The target was the putative mRNA interferase YoeB from the Bacteroidota/Chlorobiota group.

Target sequence: MYEVIPTKQALEDIESFRRAGDKASLKKIYALIEELYEHPYTGTGKPEPLKDNWSGYWSRRINKKDRLIYAVEEERVIVTVVQAKEHYGDK

Starting nanobody, numbered sequentially rather than by an antibody scheme: AVQLQASGGGFVQPGGSLRLSCAASGFTGGLTVMGWFRQAPGKEREFVSYIQWLGGTAYYEDSVKGRFTISRDNSKNTVYLQMNSLRAEDTATYYCAAEIYDTVTGDIYDYWGQGTQVTVSS

Modelled complex:
Amino acid sequence: MYEVIPTKQALEDIESFRRAGDKASLKKIYALIEELYEHPYTGTGKPEPLKDNWSGYWSRRINKKDRLIYAVEEERVIVTVVQAKEHYGDK
Amino acid sequence: AVQLQASGGGFVQPGGSLRLSCAASGFTGGLTVMGWFRQAPGKEREFVSYIQWLGGTAYYEDSVKGRFTISRDNSKNTVYLQMNSLRAEDTATYYCAAEIYDTVTGDIYDYWGQGTQVTVSS
Repeated sequence: MYEVIPTKQALEDIESFRRAGDKASLKKIYALIEELYEHPYTGTGKPEPLKDNWSGYWSRRINKKDRLIYAVEEERVIVTVVQAKEHYGDK
Repeated sequence: AVQLQASGGGFVQPGGSLRLSCAASGFTGGLTVMGWFRQAPGKEREFVSYIQWLGGTAYYEDSVKGRFTISRDNSKNTVYLQMNSLRAEDTATYYCAAEIYDTVTGDIYDYWGQGTQVTVSS
């Protein structure tokens, strides 16, 4: 079983769905997190490894535009959730 | 059945401190948020503080910032509210609340405790 650790950005993204009342996205996020504890490379939301600037990261679909982005450290048995929402101006 | 057991209320003089605790049990799945609300007689229930369970990020109503601190113990499914510099206006029934994701139904549910009285008076 993996430990799942969110970044500050990931927590802010989750909170934004809560404040907006987007229960469908919240339920999907929590379902995905439950899967990450057990099987980070398989499951719902079309798990895909990312390329280019995101090489080493994975994605899962939350809704039509937003993705859960995470990294898996197999040696430490840790999944780090980096974000849960598309962002502009986060540079 | 889901139970939220709150404790730690009491009588205290202005400027005093109290620590509330609330333990969650009897659920399938995972805590997502736990927090505290309060209600004084004749007033609407108001938000005090909550904590995101996964990462422990805390949020506070403006009037309690700097005086109240929310924290959690993951191993005990317990949330705490340390209340310092208490004022008469903090007098209320304090309710523990939890948001829980149920892995069987795939849905999110809200639960409330019975409340614990906090009275701040000379």

All structures and outcomes here were computed, so each verdict reflects a predicted interface and not a measured affinity.

The first variant carried D107W in the binder's CDR3, and its predicted affinity was far lower than that of the starting design. The aspartate had formed a salt bridge with target K27, whereas the tryptophan variant could not be placed on the target with confidence. Trading a negative charge for a bulky ring beside a lysine was a plausible cause, although lost charge and added size could not be separated.

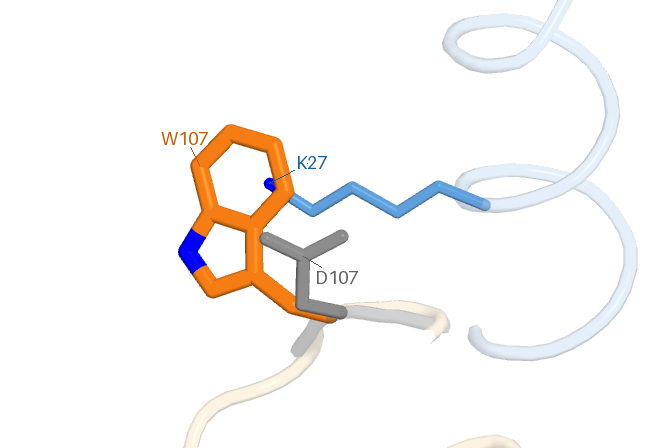
D107W near target K27, with the old side chain in gray, the new one in orange and target residues in blue. Each close-up shows one of several predicted models, with close polar atoms joined by dashes; the text goes by what most predictions agree on, which may be fewer bonds.

Next door, G106D left predicted binding about the same. The glycine had only grazed target K27, and the aspartate made a backbone hydrogen bond to it. Binder Y101 and D107 also settled against that lysine, but D107 lost its salt bridge, so the gains and the loss may have cancelled. The starting design remained the incumbent.

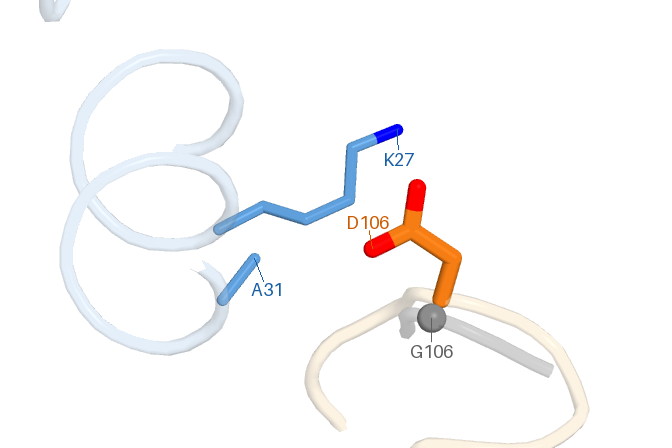
G106D with target K27 and A31.

Y101F, also in CDR3, came out level in the prediction. The tyrosine had rested against Y30, A31 and E34 on a target helix. Phenylalanine kept those contacts and added target K27, which binder D107 now leaned on too. Since the two rings differ only by a hydroxyl, that group appeared to contribute little. The substitution was not kept.

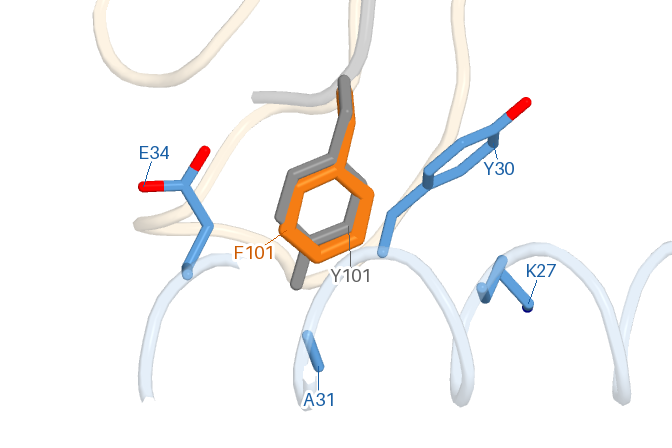
Y101F beside target K27, Y30, A31 and E34.

In CDR2, L54I was predicted to bind worse. Leucine had touched P6 on a target strand, and with isoleucine there was no reliable model of the complex. These residues are equal in size and similarly hydrophobic, which pointed to shape: isoleucine branches right next to the backbone and has fewer ways to arrange itself.

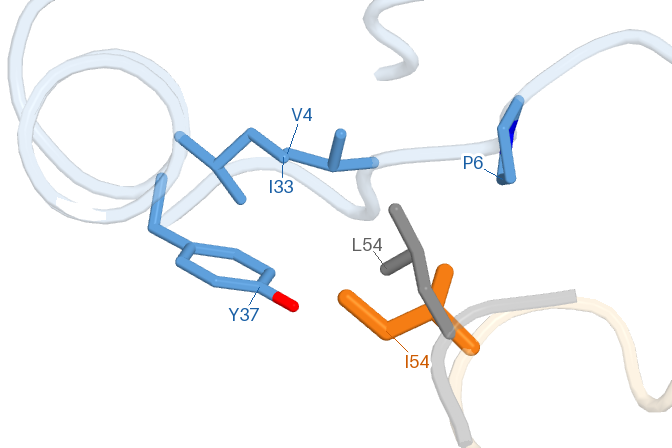
L54I with target V4, P6, I33 and Y37.

Another CDR2 substitution, Y59K, came out behind the starting design in the prediction. The tyrosine had lain against target E15. A lysine might look like a natural partner for that glutamate, but the variant gave no trustworthy binding geometry, and so no evidence of a salt bridge. The broad surface of the ring may have been worth more here than a charge on a flexible chain.

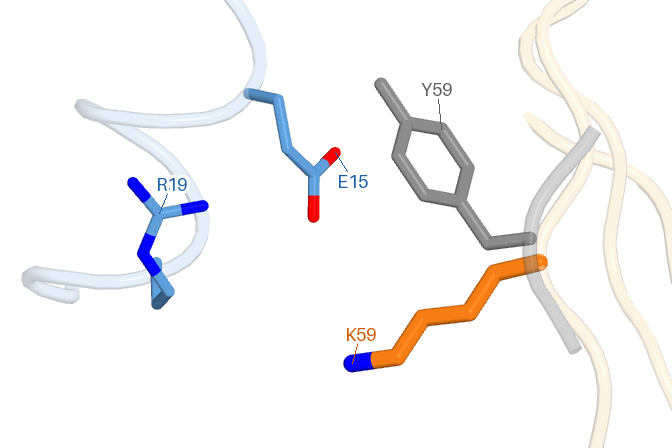
Y59K near target E15 and R19.

With G30R in CDR1, predicted affinity was higher. Glycine had made no consistent contact, while arginine lay along target E34 and Y37 and formed a salt bridge with E34. Its length and positive charge probably let it use an acidic patch that glycine could not reach. Elsewhere, binder E99 gained a hydrogen bond to target Y30, binder Q52 lost its hydrogen bond to target E15, and binder Y101 lost contact with target E34. This variant became the incumbent.

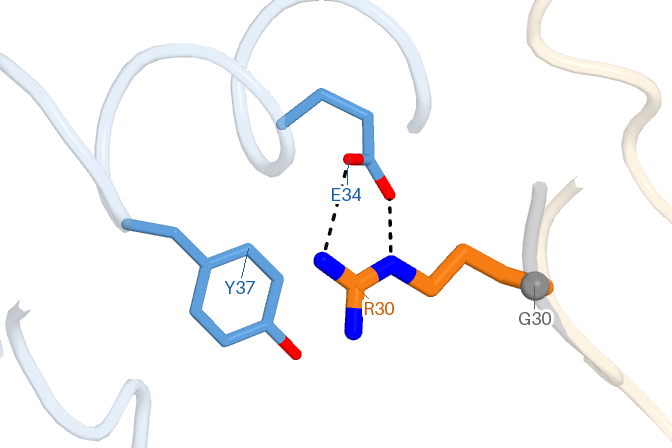
G30R with target E34 and Y37.

L54I was then tried on the R30 background, and it again lowered predicted affinity. In this incumbent, leucine touched both P6 and I33 of the target. Isoleucine held on to P6 alone, and a new contact between binder V33 and target R18 did not make up the difference. That fitted the idea that early branching kept the side chain from settling into this hydrophobic patch.

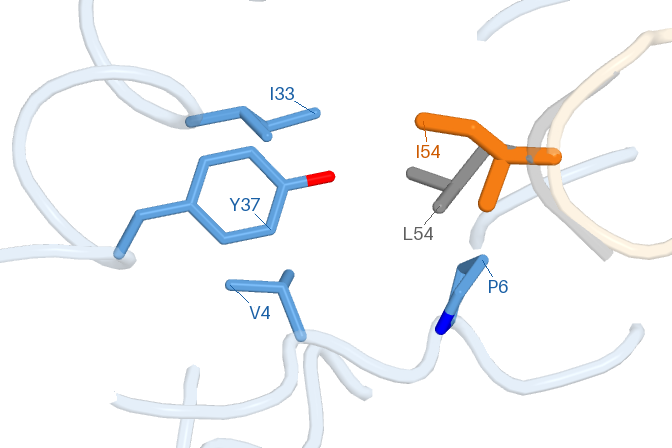
L54I among target V4, P6, I33 and Y37.

The Y101W variant was predicted to bind worse than the incumbent. Tyrosine had covered target Y30 and A31. Tryptophan covered them too and extended to target E34, but binder T103 lost its own contact with that glutamate. The larger ring may have displaced a neighbor instead of adding useful surface.

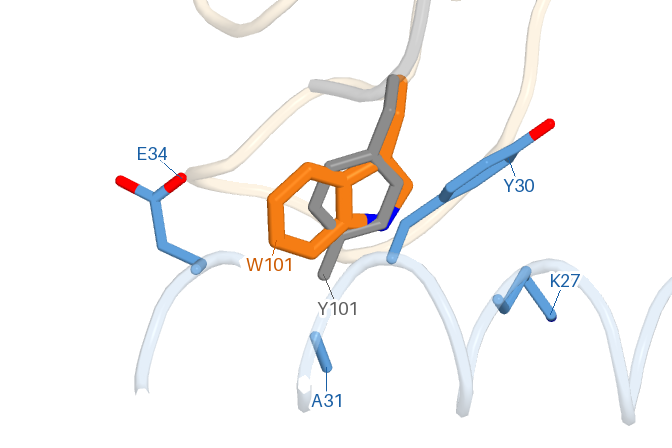
Y101W alongside target K27, Y30, A31 and E34.

Back in CDR1, R30N fell behind in the prediction. Asparagine still hydrogen-bonded to target E34, but the salt bridge and the packing against target E34 and Y37 were gone, as was the contact between binder Y59 and target E15. A short, neutral amide seemed a poor replacement for a long, charged side chain, and R30 stayed.

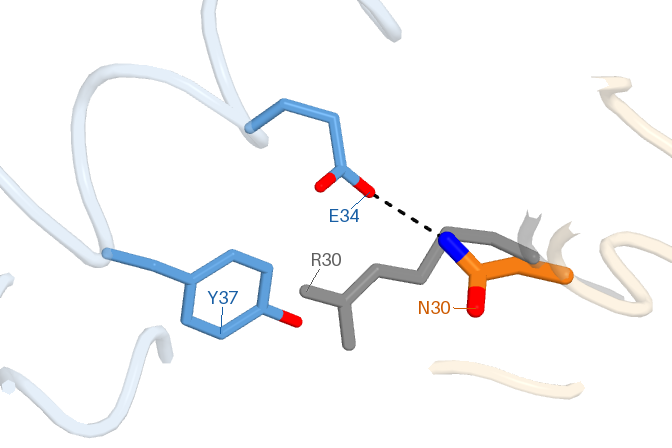
R30N with target E34 and Y37.

L54W raised predicted affinity. Where leucine had reached only target P6 and I33, tryptophan spread across V4, I5, P6 and V81 on the target's strands and I14 and I33 on its helices. It also hydrogen-bonded to the backbone of target V4, and binder V33 picked up target R18. An indole offers a wide nonpolar face and an NH donor, which likely suited a hydrophobic patch bordered by accessible backbone. W54 was carried forward with R30.

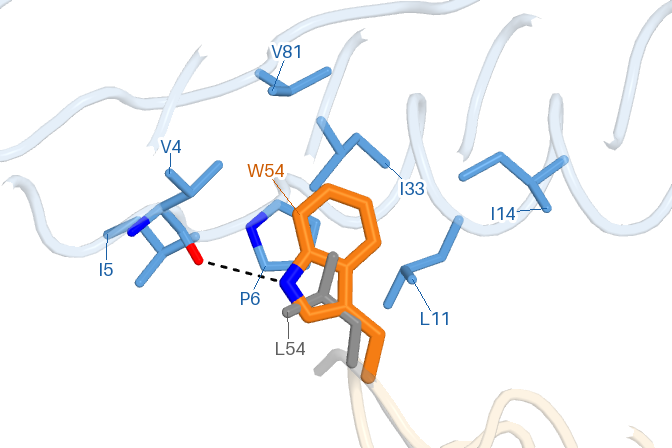
L54W among target V4, I5, P6, L11, I14, I33 and V81.

Changing that ring with W54Y put the variant far behind the new incumbent in the prediction. Tyrosine touched target P6, Y30 and I33, but gave up V4, I5, I14 and V81 along with the backbone hydrogen bond. Being aromatic was evidently not enough. One possible reason was that tyrosine ends in a polar hydroxyl, which is costly to bury among nonpolar side chains without a partner.

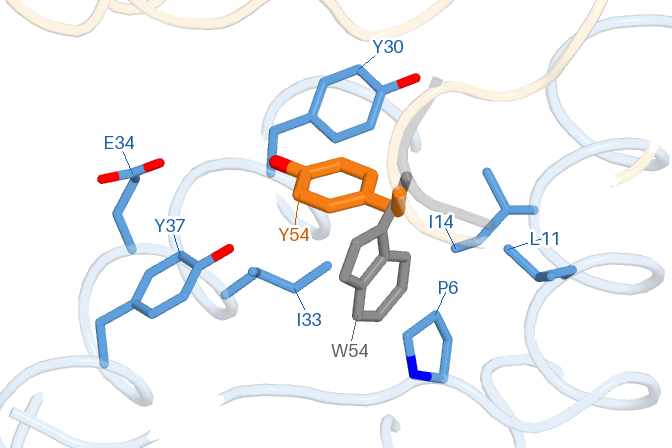
W54Y with target P6, L11, I14, Y30, I33, E34 and Y37.

Q52N in CDR2 made no appreciable difference to predicted binding. Glutamine had sat against target L11 and hydrogen-bonded to its backbone. Asparagine, one methylene shorter, only brushed target L11, E15 and R18. The contacts did not explain why this came at no clear cost, though it suggested that the hydrogen bond mattered little. The incumbent kept Q52.

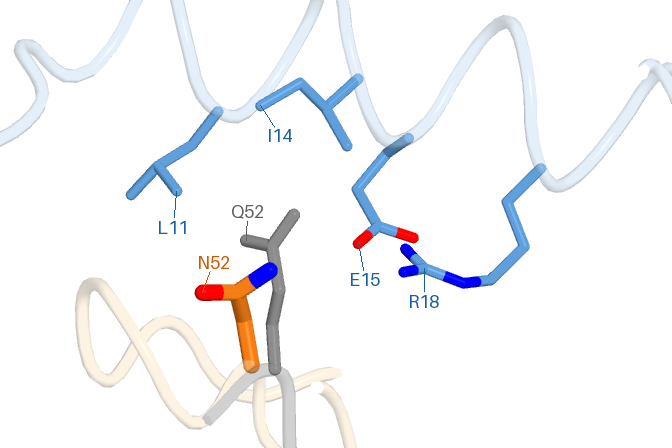
Q52N near target L11, I14, E15 and R18.

The prediction was likewise about even for V33I in the binder's CDR1. Valine and isoleucine both rested on target R18, and the extra carbon found no new partner. Valine was retained.

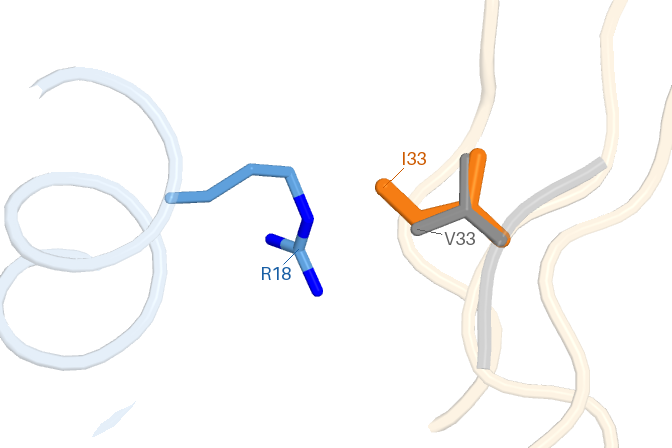
Binder substitution V33I beside target R18.

Predicted affinity dropped with R30F. Phenylalanine lay against target Y30 in place of E34 and Y37, and it could not form the salt bridge. Taken with the asparagine result, this suggested that neither bulk nor hydrogen bonding alone matched arginine's combination of reach and charge.

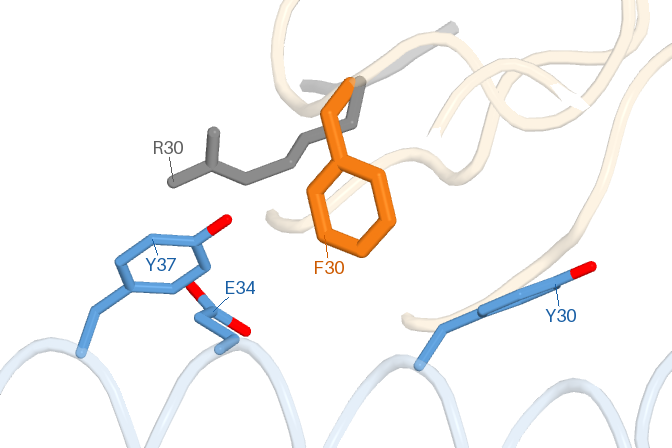
R30F with target Y30, E34 and Y37.

Y101F, repeated with R30 and W54 in place, was predicted to bind about as well as the incumbent. Tyrosine here contacted only target Y30, while phenylalanine also met A31 and E34. Once more the hydroxyl looked dispensable, and the wider set of contacts brought no advantage. Y101 stayed.

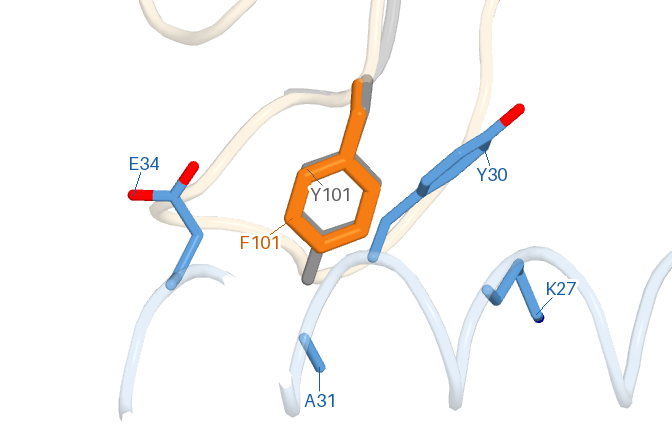
Y101F next to target K27, Y30, A31 and E34.

The CDR1 substitution T32I came out ahead in the prediction. Threonine had touched target Y30 alone, whereas isoleucine spanned target R18 and Y30. A larger, nonpolar side chain probably fitted better between the arginine's aliphatic stem and the tyrosine ring.

The surrounding contacts shifted too, and may have contributed. Binder R30 gained target Y30, binder W54 gained target L11, and binder E99 formed a salt bridge with target K23. Target Y30 meanwhile lost its hydrogen bond with binder E99 and its contact with binder I108. This variant took over as the incumbent.

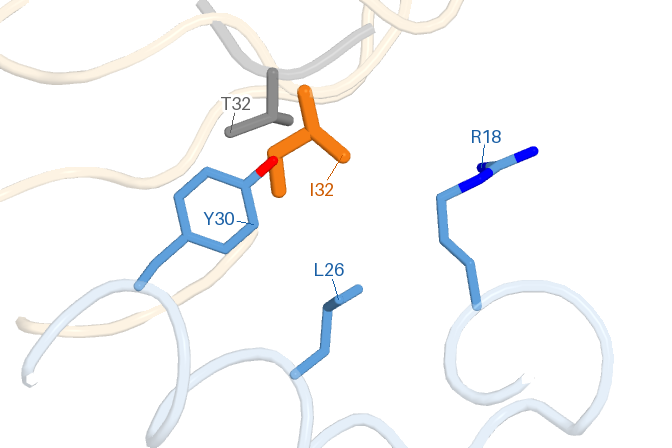
T32I with target R18, L26 and Y30.

On that background, W54M left predicted affinity roughly unchanged. Methionine contacted target P6, L11, Y30 and I33, losing V4, I5, I14, V81 and the backbone hydrogen bond. Binder Y50 gained packing and a hydrogen bond with target R18, which may have compensated. The contacts at position 54 did not fully explain why methionine was tolerated when tyrosine had not been. A flexible, unbranched, nonpolar chain may have adapted better to the patch, though the backgrounds also differed at binder position 32. W54 was retained.

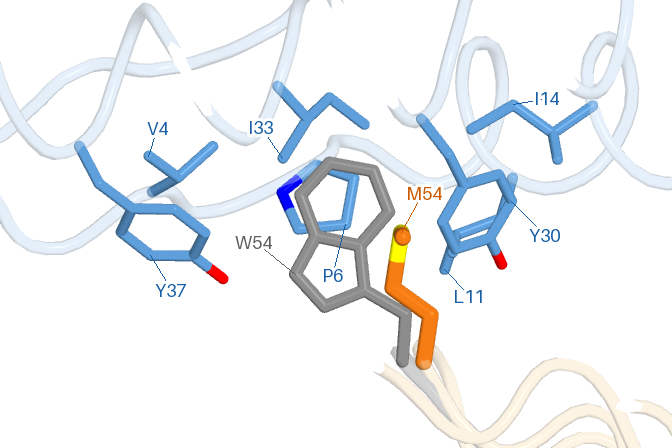
W54M among target V4, P6, L11, I14, Y30, I33 and Y37.

Y101N was predicted to bind far worse. Tyrosine had pressed against target Y30 and A31, while asparagine hardly reached Y30. Other binder residues lost contacts as well: R30 with target Y30, W54 with target L11, and T103 with target E34. A new salt bridge between binder D110 and target K23 did not rescue the variant. The ring at 101 therefore seemed both to cover the helix and to help seat the rest of the binder.

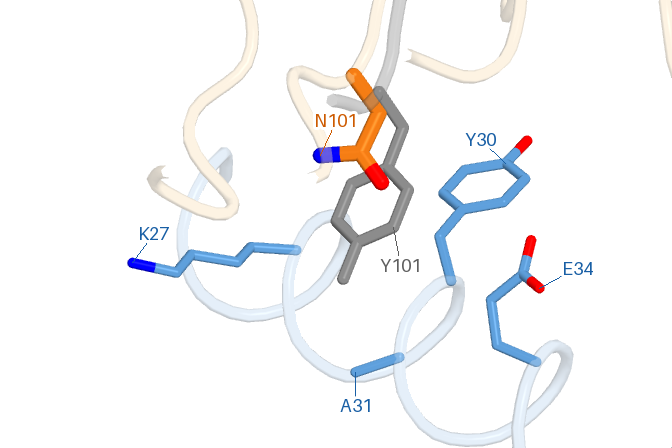
Y101N with target K27, Y30, A31 and E34.

The best design overall combined G30R, T32I and L54W. Its predicted affinity was far higher than that of the start, and its interface was modelled with confidence.

Final sequence: AVQLQASGGGFVQPGGSLRLSCAASGFTGRLIVMGWFRQAPGKEREFVSYIQWWGGTAYYEDSVKGRFTISRDNSKNTVYLQMNSLRAEDTATYYCAAEIYDTVTGDIYDYWGQGTQVTVSS

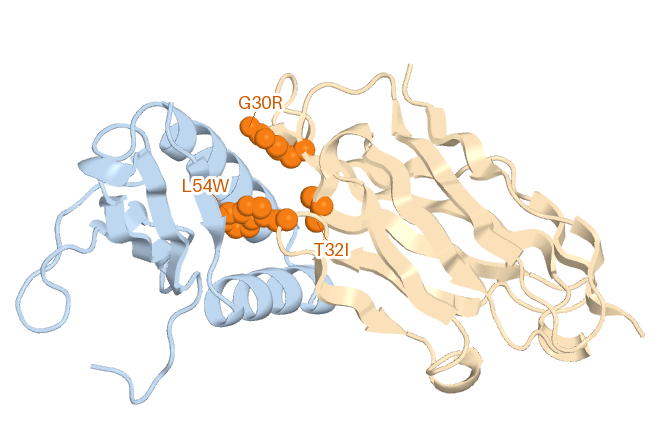
The whole final complex, with the target in pale blue, the binder in pale orange and the side chains changed by G30R, T32I and L54W as orange spheres.

For this target, the predictions favored a large or adaptable hydrophobic side chain at binder position 54, facing the patch around target P6, L11 and I33. Tryptophan covered it most widely, and methionine did about as well. Position 30 did best with a long, positively charged arginine against target E34 and Y37, and position 32 with nonpolar isoleucine between target R18 and Y30. At 101 they favored a single aromatic ring, tyrosine or phenylalanine, over target Y30 and A31.

They also favored keeping the binder's acidic D107 opposite target K27 and its aromatic Y59 against target E15. In the final model, binder Y50 hydrogen-bonded to target E15, E99 paired with target R18 and K23, T103 touched target E34, and I108 lay on target L26 and K27, but those binder positions were never varied. The changes tried at binder positions 33, 52 and 106 were neutral.

The choices to avoid, according to the predictions, were isoleucine or tyrosine at 54, asparagine or phenylalanine in place of arginine at 30, a small polar residue or an oversized ring at 101, lysine at 59 and tryptophan at 107.